# How mutations shape an antibody interface with a DUF4242 protein

The starting design is an antibody Fv modelled against a DUF4242 domain-containing protein from Pseudomonadota, and both of its chains, VH and VL, rest on the target. All structures and binding effects here are computed rather than measured, so they may be mistaken.

The target, possibly one domain of a longer protein: MPTLYYVQGFRAKGRKLEPDVPQAKKTAEAAIAAAERIALTRAGVWAYSADVDVEADTYDEPKVLFSAGTLPEGLLG

The starting design: VH: QVQLVQSGAEVKKPGASVKVSCKAFGYTFTDHNLHWVRQAPGQGLEWVGWIIPGYGASNYAQKFQGRVTMTRDTSISTAYMELSRLRSDDTAVYYCARVHRYTTIASIWGQGTMVTVSS VL: DIQMTQSPSSVSASVGDRVTIACRASESIDIFLNWYQQRPGKAPQLLIYAASNLLSGVPSRFSGSGSGTDFTLTINSLQPEDFATYYCQQFLEYPLTFGGGTKLEIK

Structure prediction before any mutation:
């Protein structure tokens, strides 16, 4: 079960937040650096790691590596 | 059992549009994301785009930008892909595939919908 | 876009043989590579994700290896049901891209 790293930004659309698709990153450091860059052009962003089991219907909560700005309620749980 | 069931085969003329449906069974539709992927006869696989059904947010490969629209109806757990201004090289099987919300890996695929574009 | 090149485009082998299929990325994708099996007339099925992780239910004769730009799918002791086309696919960057496929024919 590999650990994978992702970054996801959120765009403001009126009063709502619309997610970008998650983008994979090679390392935790790369995900954090990408999140810092994306934060400059997005309403919110997070970088996370997940231990991936693609057969599970529910995944364990991902580990938050970095977050900035405005995020959907409950995301960082 | 987790399953994606797609609409039936379609035959269209150049310049028309097609709308393919993908109905989800056995999971909470808004908890996961969907890819759309196509395969021309005798050829390989090509990513068309992605929808996040909980938000209705989508992203398309640049090749399809302006011609494809991905939508959904959460009340019936169904995603849609509409491709407009069809040309003969859009002839392909179109697949929807489930992707877990935290990853980008497609593990569950629909059966495919053949779209034939001919004069 | 990241281009994925598979080789060979087809291979004929006998039951019991060891078969190796190669996939090369145009730039480093680390371990962000999947392998799919597609039987004639069927949807693709995920076999291996993140270079080397087998799905449950996939026979242990299948294995994946590699990182960076060079990846392999190996089938040890080929069986008749392994007749299919195999695709690699990178999932590091959008657009997600697939290799051209390798058709495995059983003698």
């Amino acid at each position: 079960m590999p650990t994978l790293y992702y970054v996801q930004g959120f765009r403001a659309k009126g009063r709502k937040l619309e997610p970008d698709v998650p983008q994979a990153k090679k390392t935790a450091e790369a995900a954090i650096a990408a999140a810092e860059r994306i934060a400059l052009t997005r309403a919110g962003v997070w970088a996370y790691s997940a231990d991936v089991d693609v057969e599970a219907d529910t995944y364990d909560e991902p580990k938050v590596l970095f977050s900035a700005g405005t995020l959907p309620e409950g995301l960082l749980g | 059992q987790v399953q994606l069931v797609q609409s039936g085969a379609e035959v269209k003329k150049p310049g028309a549009s097609v709308k393919v449906s993908c109905k989800a069974f056995g999971y909470t539709f808004t908890d996961h994301n969907l890819h759309w992927v196509r395969q021309a006869p005798g050829q390989g696989l090509e990513w068309v785009g992605w929808i996040i059904p909980g938000y209705g947010a989508s992203n398309y490969a640049q090749k399809f930008q302006g011609r494809v629209t991905m939508t959904r109806d959460t009340s019936i757990s169904t995603a849609y892909m509409e491709l407009s201004r069809l040309r003969s090289d859009d002839t392909a099987v179109y697949y929807c595939a489930r992707v877990h919300r935290y990853t980008t890996i497609a593990s569950i695929w629909g059966q495919g919908t053949m779209v034939t574009v001919s004069s | 876009d990241i281009q994925m090149t598979q080789s060979p485009s087809s291979v004929s082998a006998s039951v019991g043989d060891r078969v190796t299929i190669a996939c090369r990325a145009s730039e480093s994708i680390d371990i962000f590579l999947n392998w799919y099996q597609q039987r004639p007339g069927k949807a693709p099925q995920l076999l291996i994700y993140a270079a080397s992780n087998l799905l449950s239910g996939v026979p242990s004769r299948f294995s994946g290896s590699g990182s960076g730009t060079d990846f392999t799918l190996t089938i040890n002791s080929l069986q008749p049901e392994d007749f299919a086309t195999y695709y690699c696919q990178q999932f590091l960057e959008y657009p997600l891209t697939f290799g051209g496929g390798t058709k495995l024919e059983i003698k």

Numbering runs sequentially along each chain. Antibody residues carry a VH or VL label, and unlabelled residues belong to the target.

CDR-H3 sits at the centre. VH Tyr102 lies among the target's Trp46, Tyr48, Tyr59 and Pro62, VH Thr104 hydrogen-bonds to Tyr6, and VH Arg98 forms a salt bridge with Asp57. CDR-H2 covers the stretch from Glu18 to Pro22. CDR-L1 and CDR-L3 meet the target loop from Val21 to Lys26, while CDR-L2 and the framework residue VL Tyr49 face Pro2 and the loop from Val52 to Glu55.

Each trial is compared with the best design so far, called the parent sequence. Its mutations carry forward only if predicted binding improves.

Trial 1. With VH His100→Leu + VH Ser107→Met + VL Asp30→Ile + VL Ile31→Val, predicted binding is reduced. In CDR-H3, the leucine trades Tyr59 for Val54, and the methionine cannot supply the serine's hydrogen bond to the Val54 backbone. In CDR-L1, VL Ile30 still meets Lys26, while VL Val31 loses a faint contact with Leu4. Replacing polar groups with greasy ones may be costly here, but no mutation can be singled out.

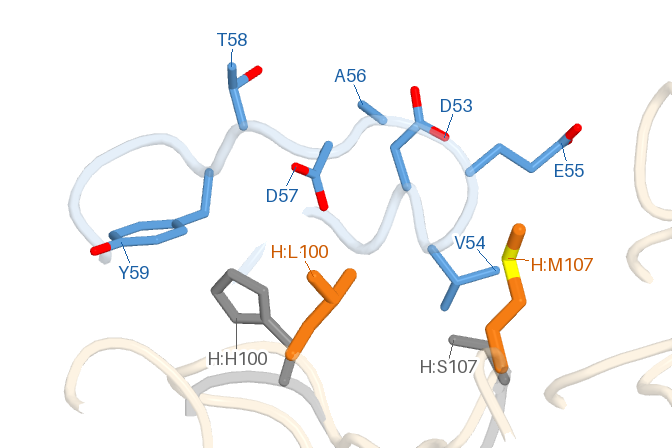
VH His100→Leu + VH Ser107→Met beside target residues Asp53 to Tyr59, with old side chains in gray, new ones in orange and the target in blue. These views use one predicted model apiece and draw its polar contacts as dashes; the text counts only contacts that most of the models share.

Trial 2. VL Phe32→Trp + VL Asn53→Phe leaves predicted binding essentially unchanged. The CDR-L1 tryptophan keeps the contacts with Leu4 and Ala24 to Lys26 and also reaches Tyr5. The CDR-L2 phenylalanine adds Met1 to the existing Pro2 contact. The bigger side chains fit, but the extra coverage brings no clear gain.

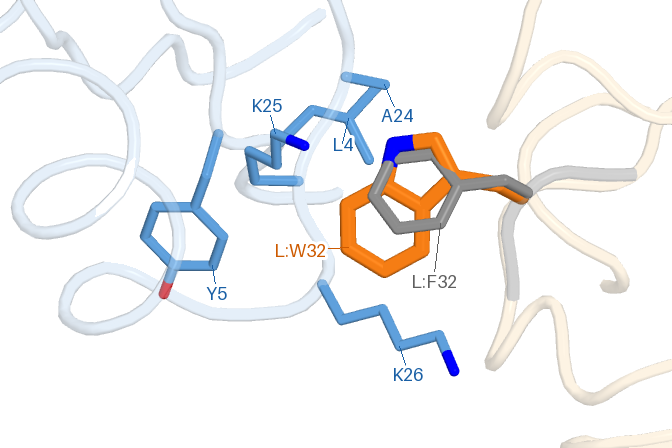
VL Phe32→Trp with target Leu4, Tyr5, Ala24, Lys25 and Lys26.

Trial 3. After VH Tyr102→Phe + VH Thr103→Met + VL Tyr49→Phe + VL Leu55→Phe, the modelled interface is about as good as before. VH Phe102 keeps its aromatic neighbours and its backbone hydrogen bond to Tyr48, and VH Met103 extends beyond Val52 to Tyr6, Ala50 and Tyr59. However, VL Phe49 lacks the hydroxyl that bonded to the Val52 backbone, and VL Phe55 leaves Glu55 and only grazes Val54. Gains and losses may cancel.

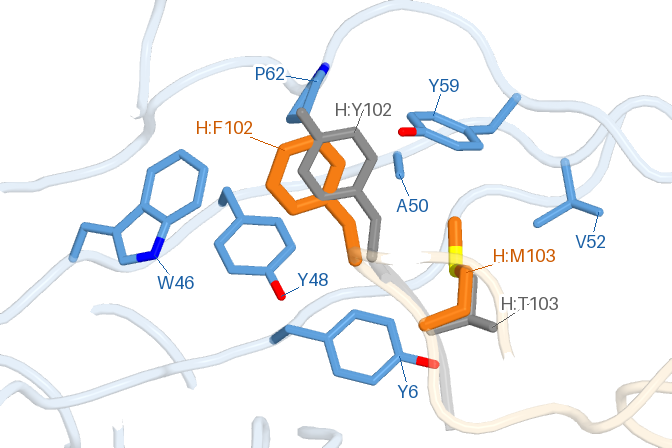
VH Tyr102→Phe + VH Thr103→Met among target Tyr6, Trp46, Tyr48, Val52 and Tyr59.

Trial 4. The variant VH His100→Leu + VH Ile105→Met + VL Ser28→Glu + VL Tyr49→Trp is expected to be a weaker binder. VH Met105 and VL Trp49 both shift from Val54 to Leu4, and the tryptophan gives up the bond to Val52. VH Leu100 moves from Tyr59 to Val54 and Asp57, while VL Glu28 loses the backbone bond to Lys26. A disturbed hold on the loop around Val54 is one plausible cause.

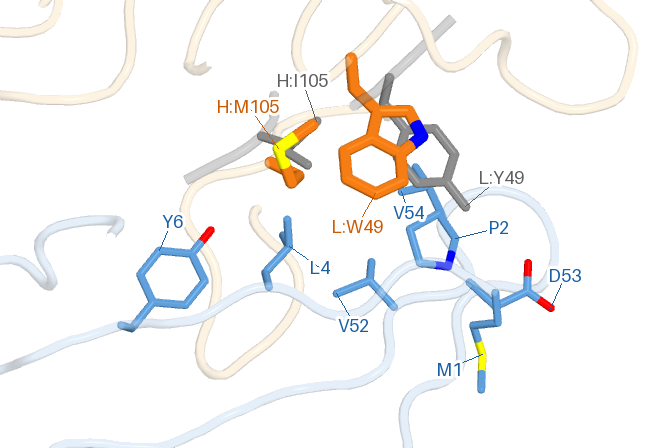
VL Tyr49→Trp + VH Ile105→Met near target Pro2, Leu4, Val52 and Val54.

Trial 5. For VH Tyr102→Arg + VL Tyr49→Phe, predicted binding is roughly unchanged. The arginine lets go of Tyr59 and Pro62 but stays against Trp46 and Tyr48, with its backbone bond intact. Arginine's flat, charged tip often sits well on aromatic rings, which may explain the tolerance. VL Phe49 again covers Pro2, Val52 and Val54 without the hydrogen bond.

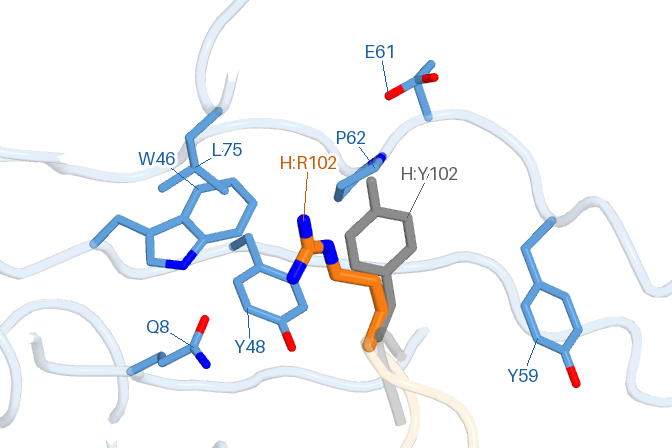
VH Tyr102→Arg beside target Trp46, Tyr48, Tyr59 and Pro62.

Trial 6. With VH Ala57→Val + VH Ala106→Leu, the modelled interface improves, and this becomes the parent sequence. The contacts do not explain why. In CDR-H2, the valine keeps Glu18 but drops Pro19, and in CDR-H3 neither side chain at VH 106 engages the target consistently. The hydrogen bonds from VH His32 to Asp57 and from VH Ser107 to Val54 even disappear. The larger side chains might instead support the antibody's own loops.

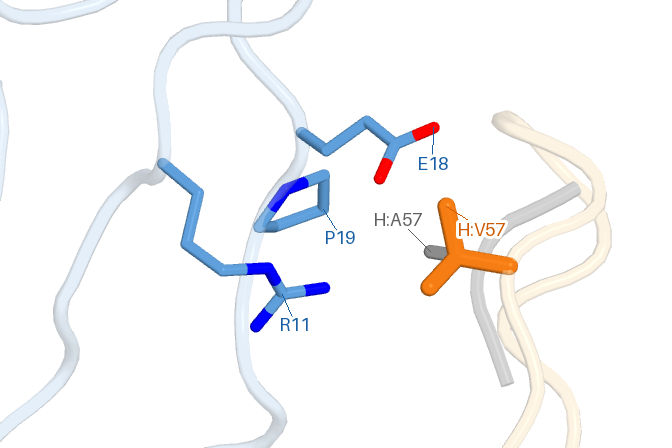
VH Ala57→Val near target Arg11, Glu18 and Pro19.

Trial 7. VH Arg101→Asn + VL Leu55→Asp + VL Ser56→Gly + VL Phe91→Tyr sharply reduces predicted binding. The variant cannot be placed reliably on the target, so its contacts are unknown. In the parent sequence, VH Arg101 skims Pro22 and Tyr48, VL Phe91 meets Leu4, VL Leu55 lies against Val54 and Glu55, and VL Ser56 bonds to Glu55. An aspartate facing a hydrophobic valine and an acidic glutamate is a reasonable suspect, though an unconfirmed one.

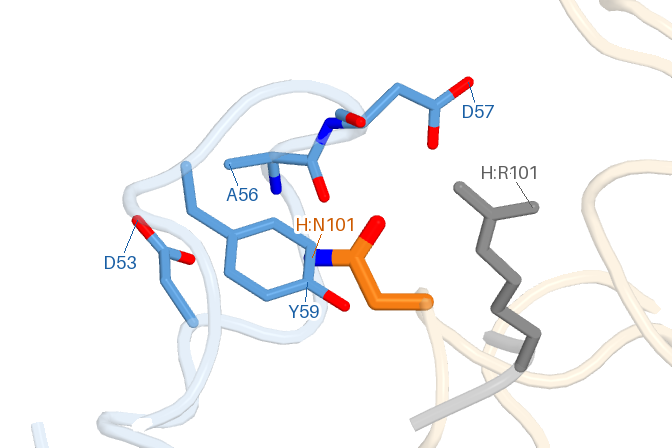
VH Arg101→Asn, overlaid on the pose of the parent sequence, with target Asp53, Ala56, Asp57 and Tyr59.

Trial 8. VL Leu96→Phe improves predicted binding and joins the parent sequence. Neither side chain at this CDR-L3 position makes lasting contact with the target, but nearby VL Tyr94 gains a hydrogen bond to the Pro22 backbone, one also seen in the starting design. The ring may act indirectly by helping to position its loop.

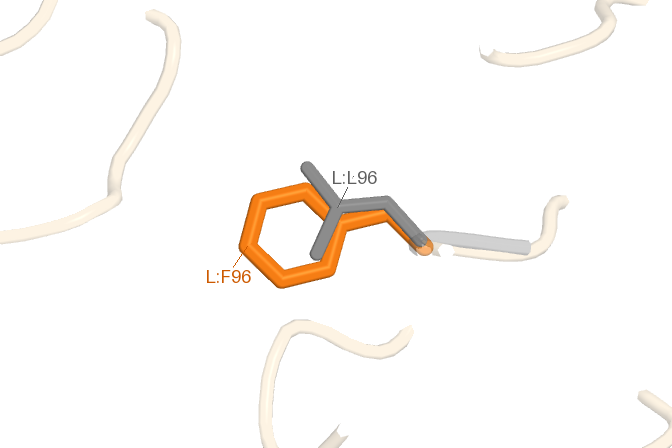
VL Leu96→Phe, with no target residue near enough to show.

Trial 9. With VL Tyr49→Thr + VL Leu92→Val, the modelled interface deteriorates badly. The tyrosine spans Pro2, Val52 and Val54, and the CDR-L3 leucine reaches Ala24 and Lys26, but neither replacement stays in touch with the target. Both are probably too short, loosening VL at separate sites. The bond from VL Ser28 to Lys26 goes too.

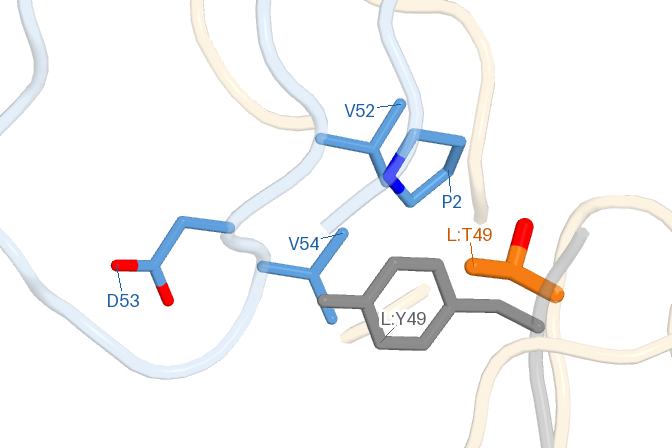
VL Tyr49→Thr facing target Pro2, Val52, Asp53 and Val54.

Trial 10. VH Ile52→Leu + VH Thr104→Val is expected to give a much weaker binder. The CDR-H2 leucine preserves the contact with Pro19. The valine has threonine's shape but no hydroxyl, and it loses the side-chain and backbone hydrogen bonds to Tyr6, merely brushing that residue and Pro22. Losing this polar anchor on a target strand is the likelier cause, although the trial does not separate the mutations.

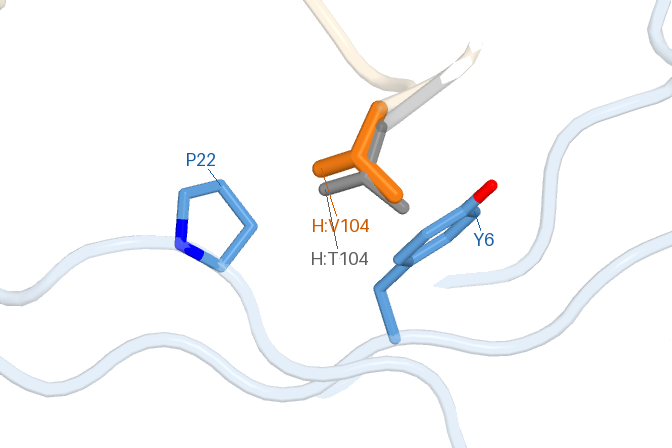
VH Thr104→Val beside target Tyr6 and Pro22.

Trial 11. After VL Ser28→Gly + VL Asp30→Gly + VL Tyr49→Asn + VL Ser56→Phe, predicted binding is about the same. VL Gly28 keeps the backbone bond to Lys26, which needs no side chain, while VL Gly30 and VL Asn49 make only glancing contacts. VL Phe56 exchanges the serine's bonds to Glu55 for a backbone bond with Val54 and rests against both residues. That new hold may offset the missing tyrosine.

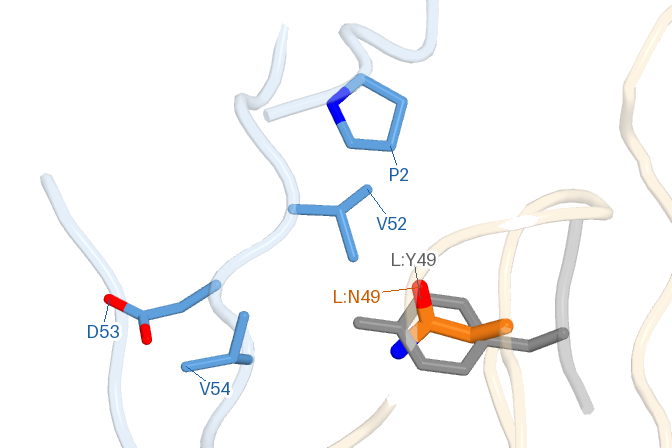
VL Tyr49→Asn with target Pro2, Val52, Asp53 and Val54.

Trial 12. VH Tyr102→Met reduces predicted binding. The methionine keeps the backbone bond to Tyr48, still lies against Tyr48 and Pro62, and adds Tyr59, so the contacts alone do not account for the drop. Tyrosine, phenylalanine and arginine all offer a flat group that methionine lacks, and this aromatic patch may prefer that shape.

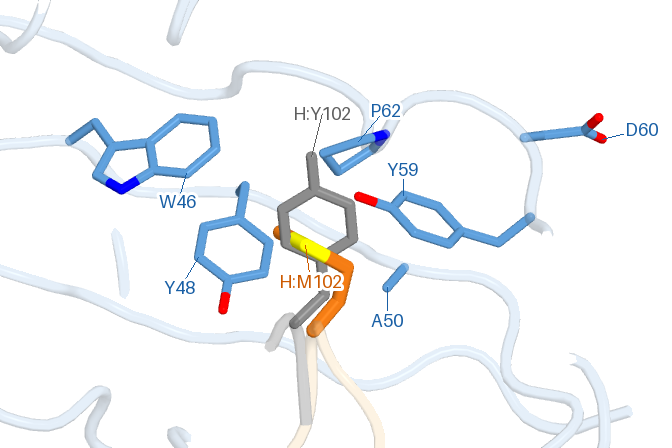
VH Tyr102→Met among target Trp46, Tyr48, Tyr59 and Pro62.

Trial 13. With VH Thr104→Ser, the modelled interface deteriorates. Serine retains the hydrogen bonds and contact with Tyr6, so a hydroxyl alone seems insufficient. Elsewhere, VL Tyr94 loses its bond to Pro22 as VL Leu92 gains one to Gln23. Taken with the valine variant, this suggests that threonine's hydroxyl does the bonding while its methyl group steadies the local fit.

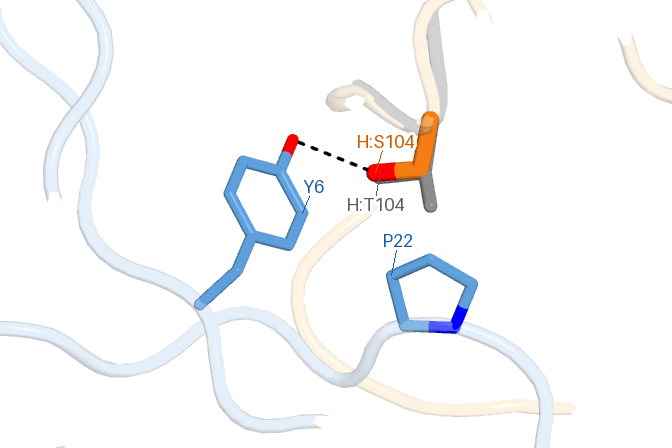
VH Thr104→Ser next to target Tyr6 and Pro22.

Trial 14. The VL Tyr49→Ile variant is expected to be a weaker binder. Isoleucine loses Pro2 and the bond to the Val52 backbone, and it only skims Val52 and Val54. VH Thr103 and VH Ile105 also let go of those valines. Hydrophobic character alone apparently cannot replace the ring's reach when nothing else is changed to compensate.

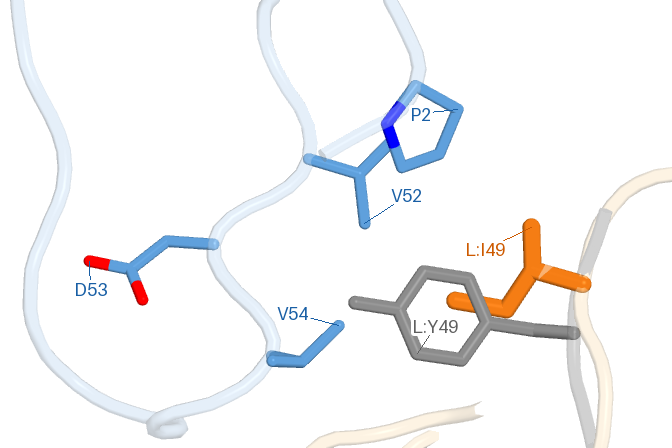
VL Tyr49→Ile opposite target Pro2, Val52, Asp53 and Val54.

Trial 15. With VH His32→Phe + VH Arg101→Ile + VH Thr103→Asp + VL Phe32→Leu, predicted binding is improved, and the mutations are kept. VH Asp103 holds on to Val52, adds Tyr6 and hydrogen-bonds to Tyr59, whose hydroxyl is a natural partner for a carboxylate. In CDR-H1, VH Phe32 meets Asp57 more fully than the histidine does. VH Ile101 remains marginal, and VL Leu32 keeps only Ala24 of the ring's former neighbours. Meanwhile, VL Leu46 reaches Val54 and VL Phe91 reaches Ala24. The new hydrogen bond is an appealing explanation, but the gain belongs to the whole set.

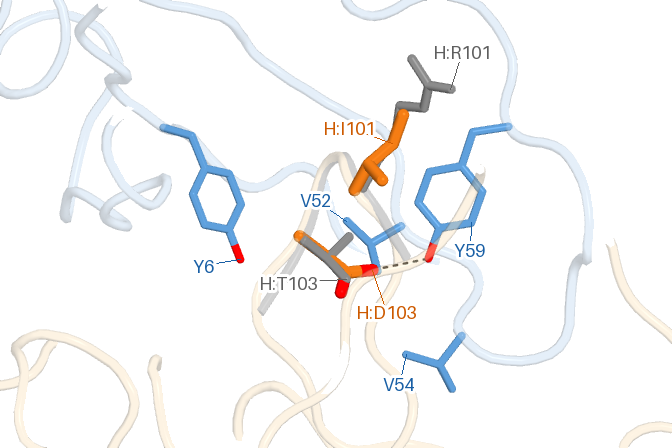
VH Thr103→Asp + VH Arg101→Ile with target Tyr6, Val52, Val54 and Tyr59.

The best design overall combines trials 6, 8 and 15. It carries VH His32→Phe + VH Ala57→Val + VH Arg101→Ile + VH Thr103→Asp + VH Ala106→Leu + VL Phe32→Leu + VL Leu96→Phe. It is expected to be a much stronger binder than the starting design, and its interface is modelled with confidence.

Its sequence: VH: QVQLVQSGAEVKKPGASVKVSCKAFGYTFTDFNLHWVRQAPGQGLEWVGWIIPGYGVSNYAQKFQGRVTMTRDTSISTAYMELSRLRSDDTAVYYCARVHIYDTILSIWGQGTMVTVSS VL: DIQMTQSPSSVSASVGDRVTIACRASESIDILLNWYQQRPGKAPQLLIYAASNLLSGVPSRFSGSGSGTDFTLTINSLQPEDFATYYCQQFLEYPFTFGGGTKLEIK

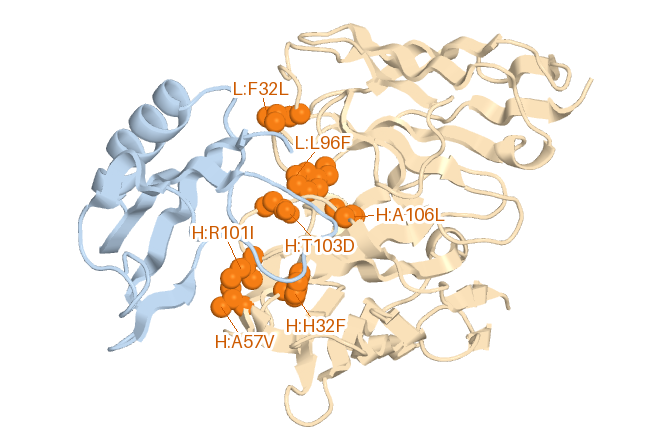
The whole final complex, with the target in pale blue, the antibody in pale orange and side chains that differ from the start as orange spheres.

What does this target want from a binder? The predictions favor a CDR-H3 that matches its exposed aromatic residues. That means threonine at VH 104 for Tyr6 and a flat group at VH 102, where tyrosine serves and phenylalanine or arginine is tolerated alongside other mutations. The best design also sets VH His100 and VH Asp103 against Tyr59 and keeps the salt bridge from VH Arg98 to Asp57.

Around that core, the predictions favor hydrophobic cover for Pro2, Val52 and Val54, shared among VL Tyr49, VL Leu55 and VH Ile105, along with hydrogen bonds to the target's loop backbones. Larger hydrophobic residues also appear useful away from direct contact, most clearly phenylalanine at VL 96 and possibly leucine at VH 106, which comes paired with valine at VH 57.

The predictions argue against serine and probably valine at VH 104, methionine at VH 102, and a smaller residue at VL 49 without a compensating contact. Leucine at VH 100 and aspartate at VL 55 also deserve caution, although they appear only in combinations. Touching more of the target does not reliably improve predicted binding, and keeping side chains that suit their neighbours in shape and polarity seems to matter more.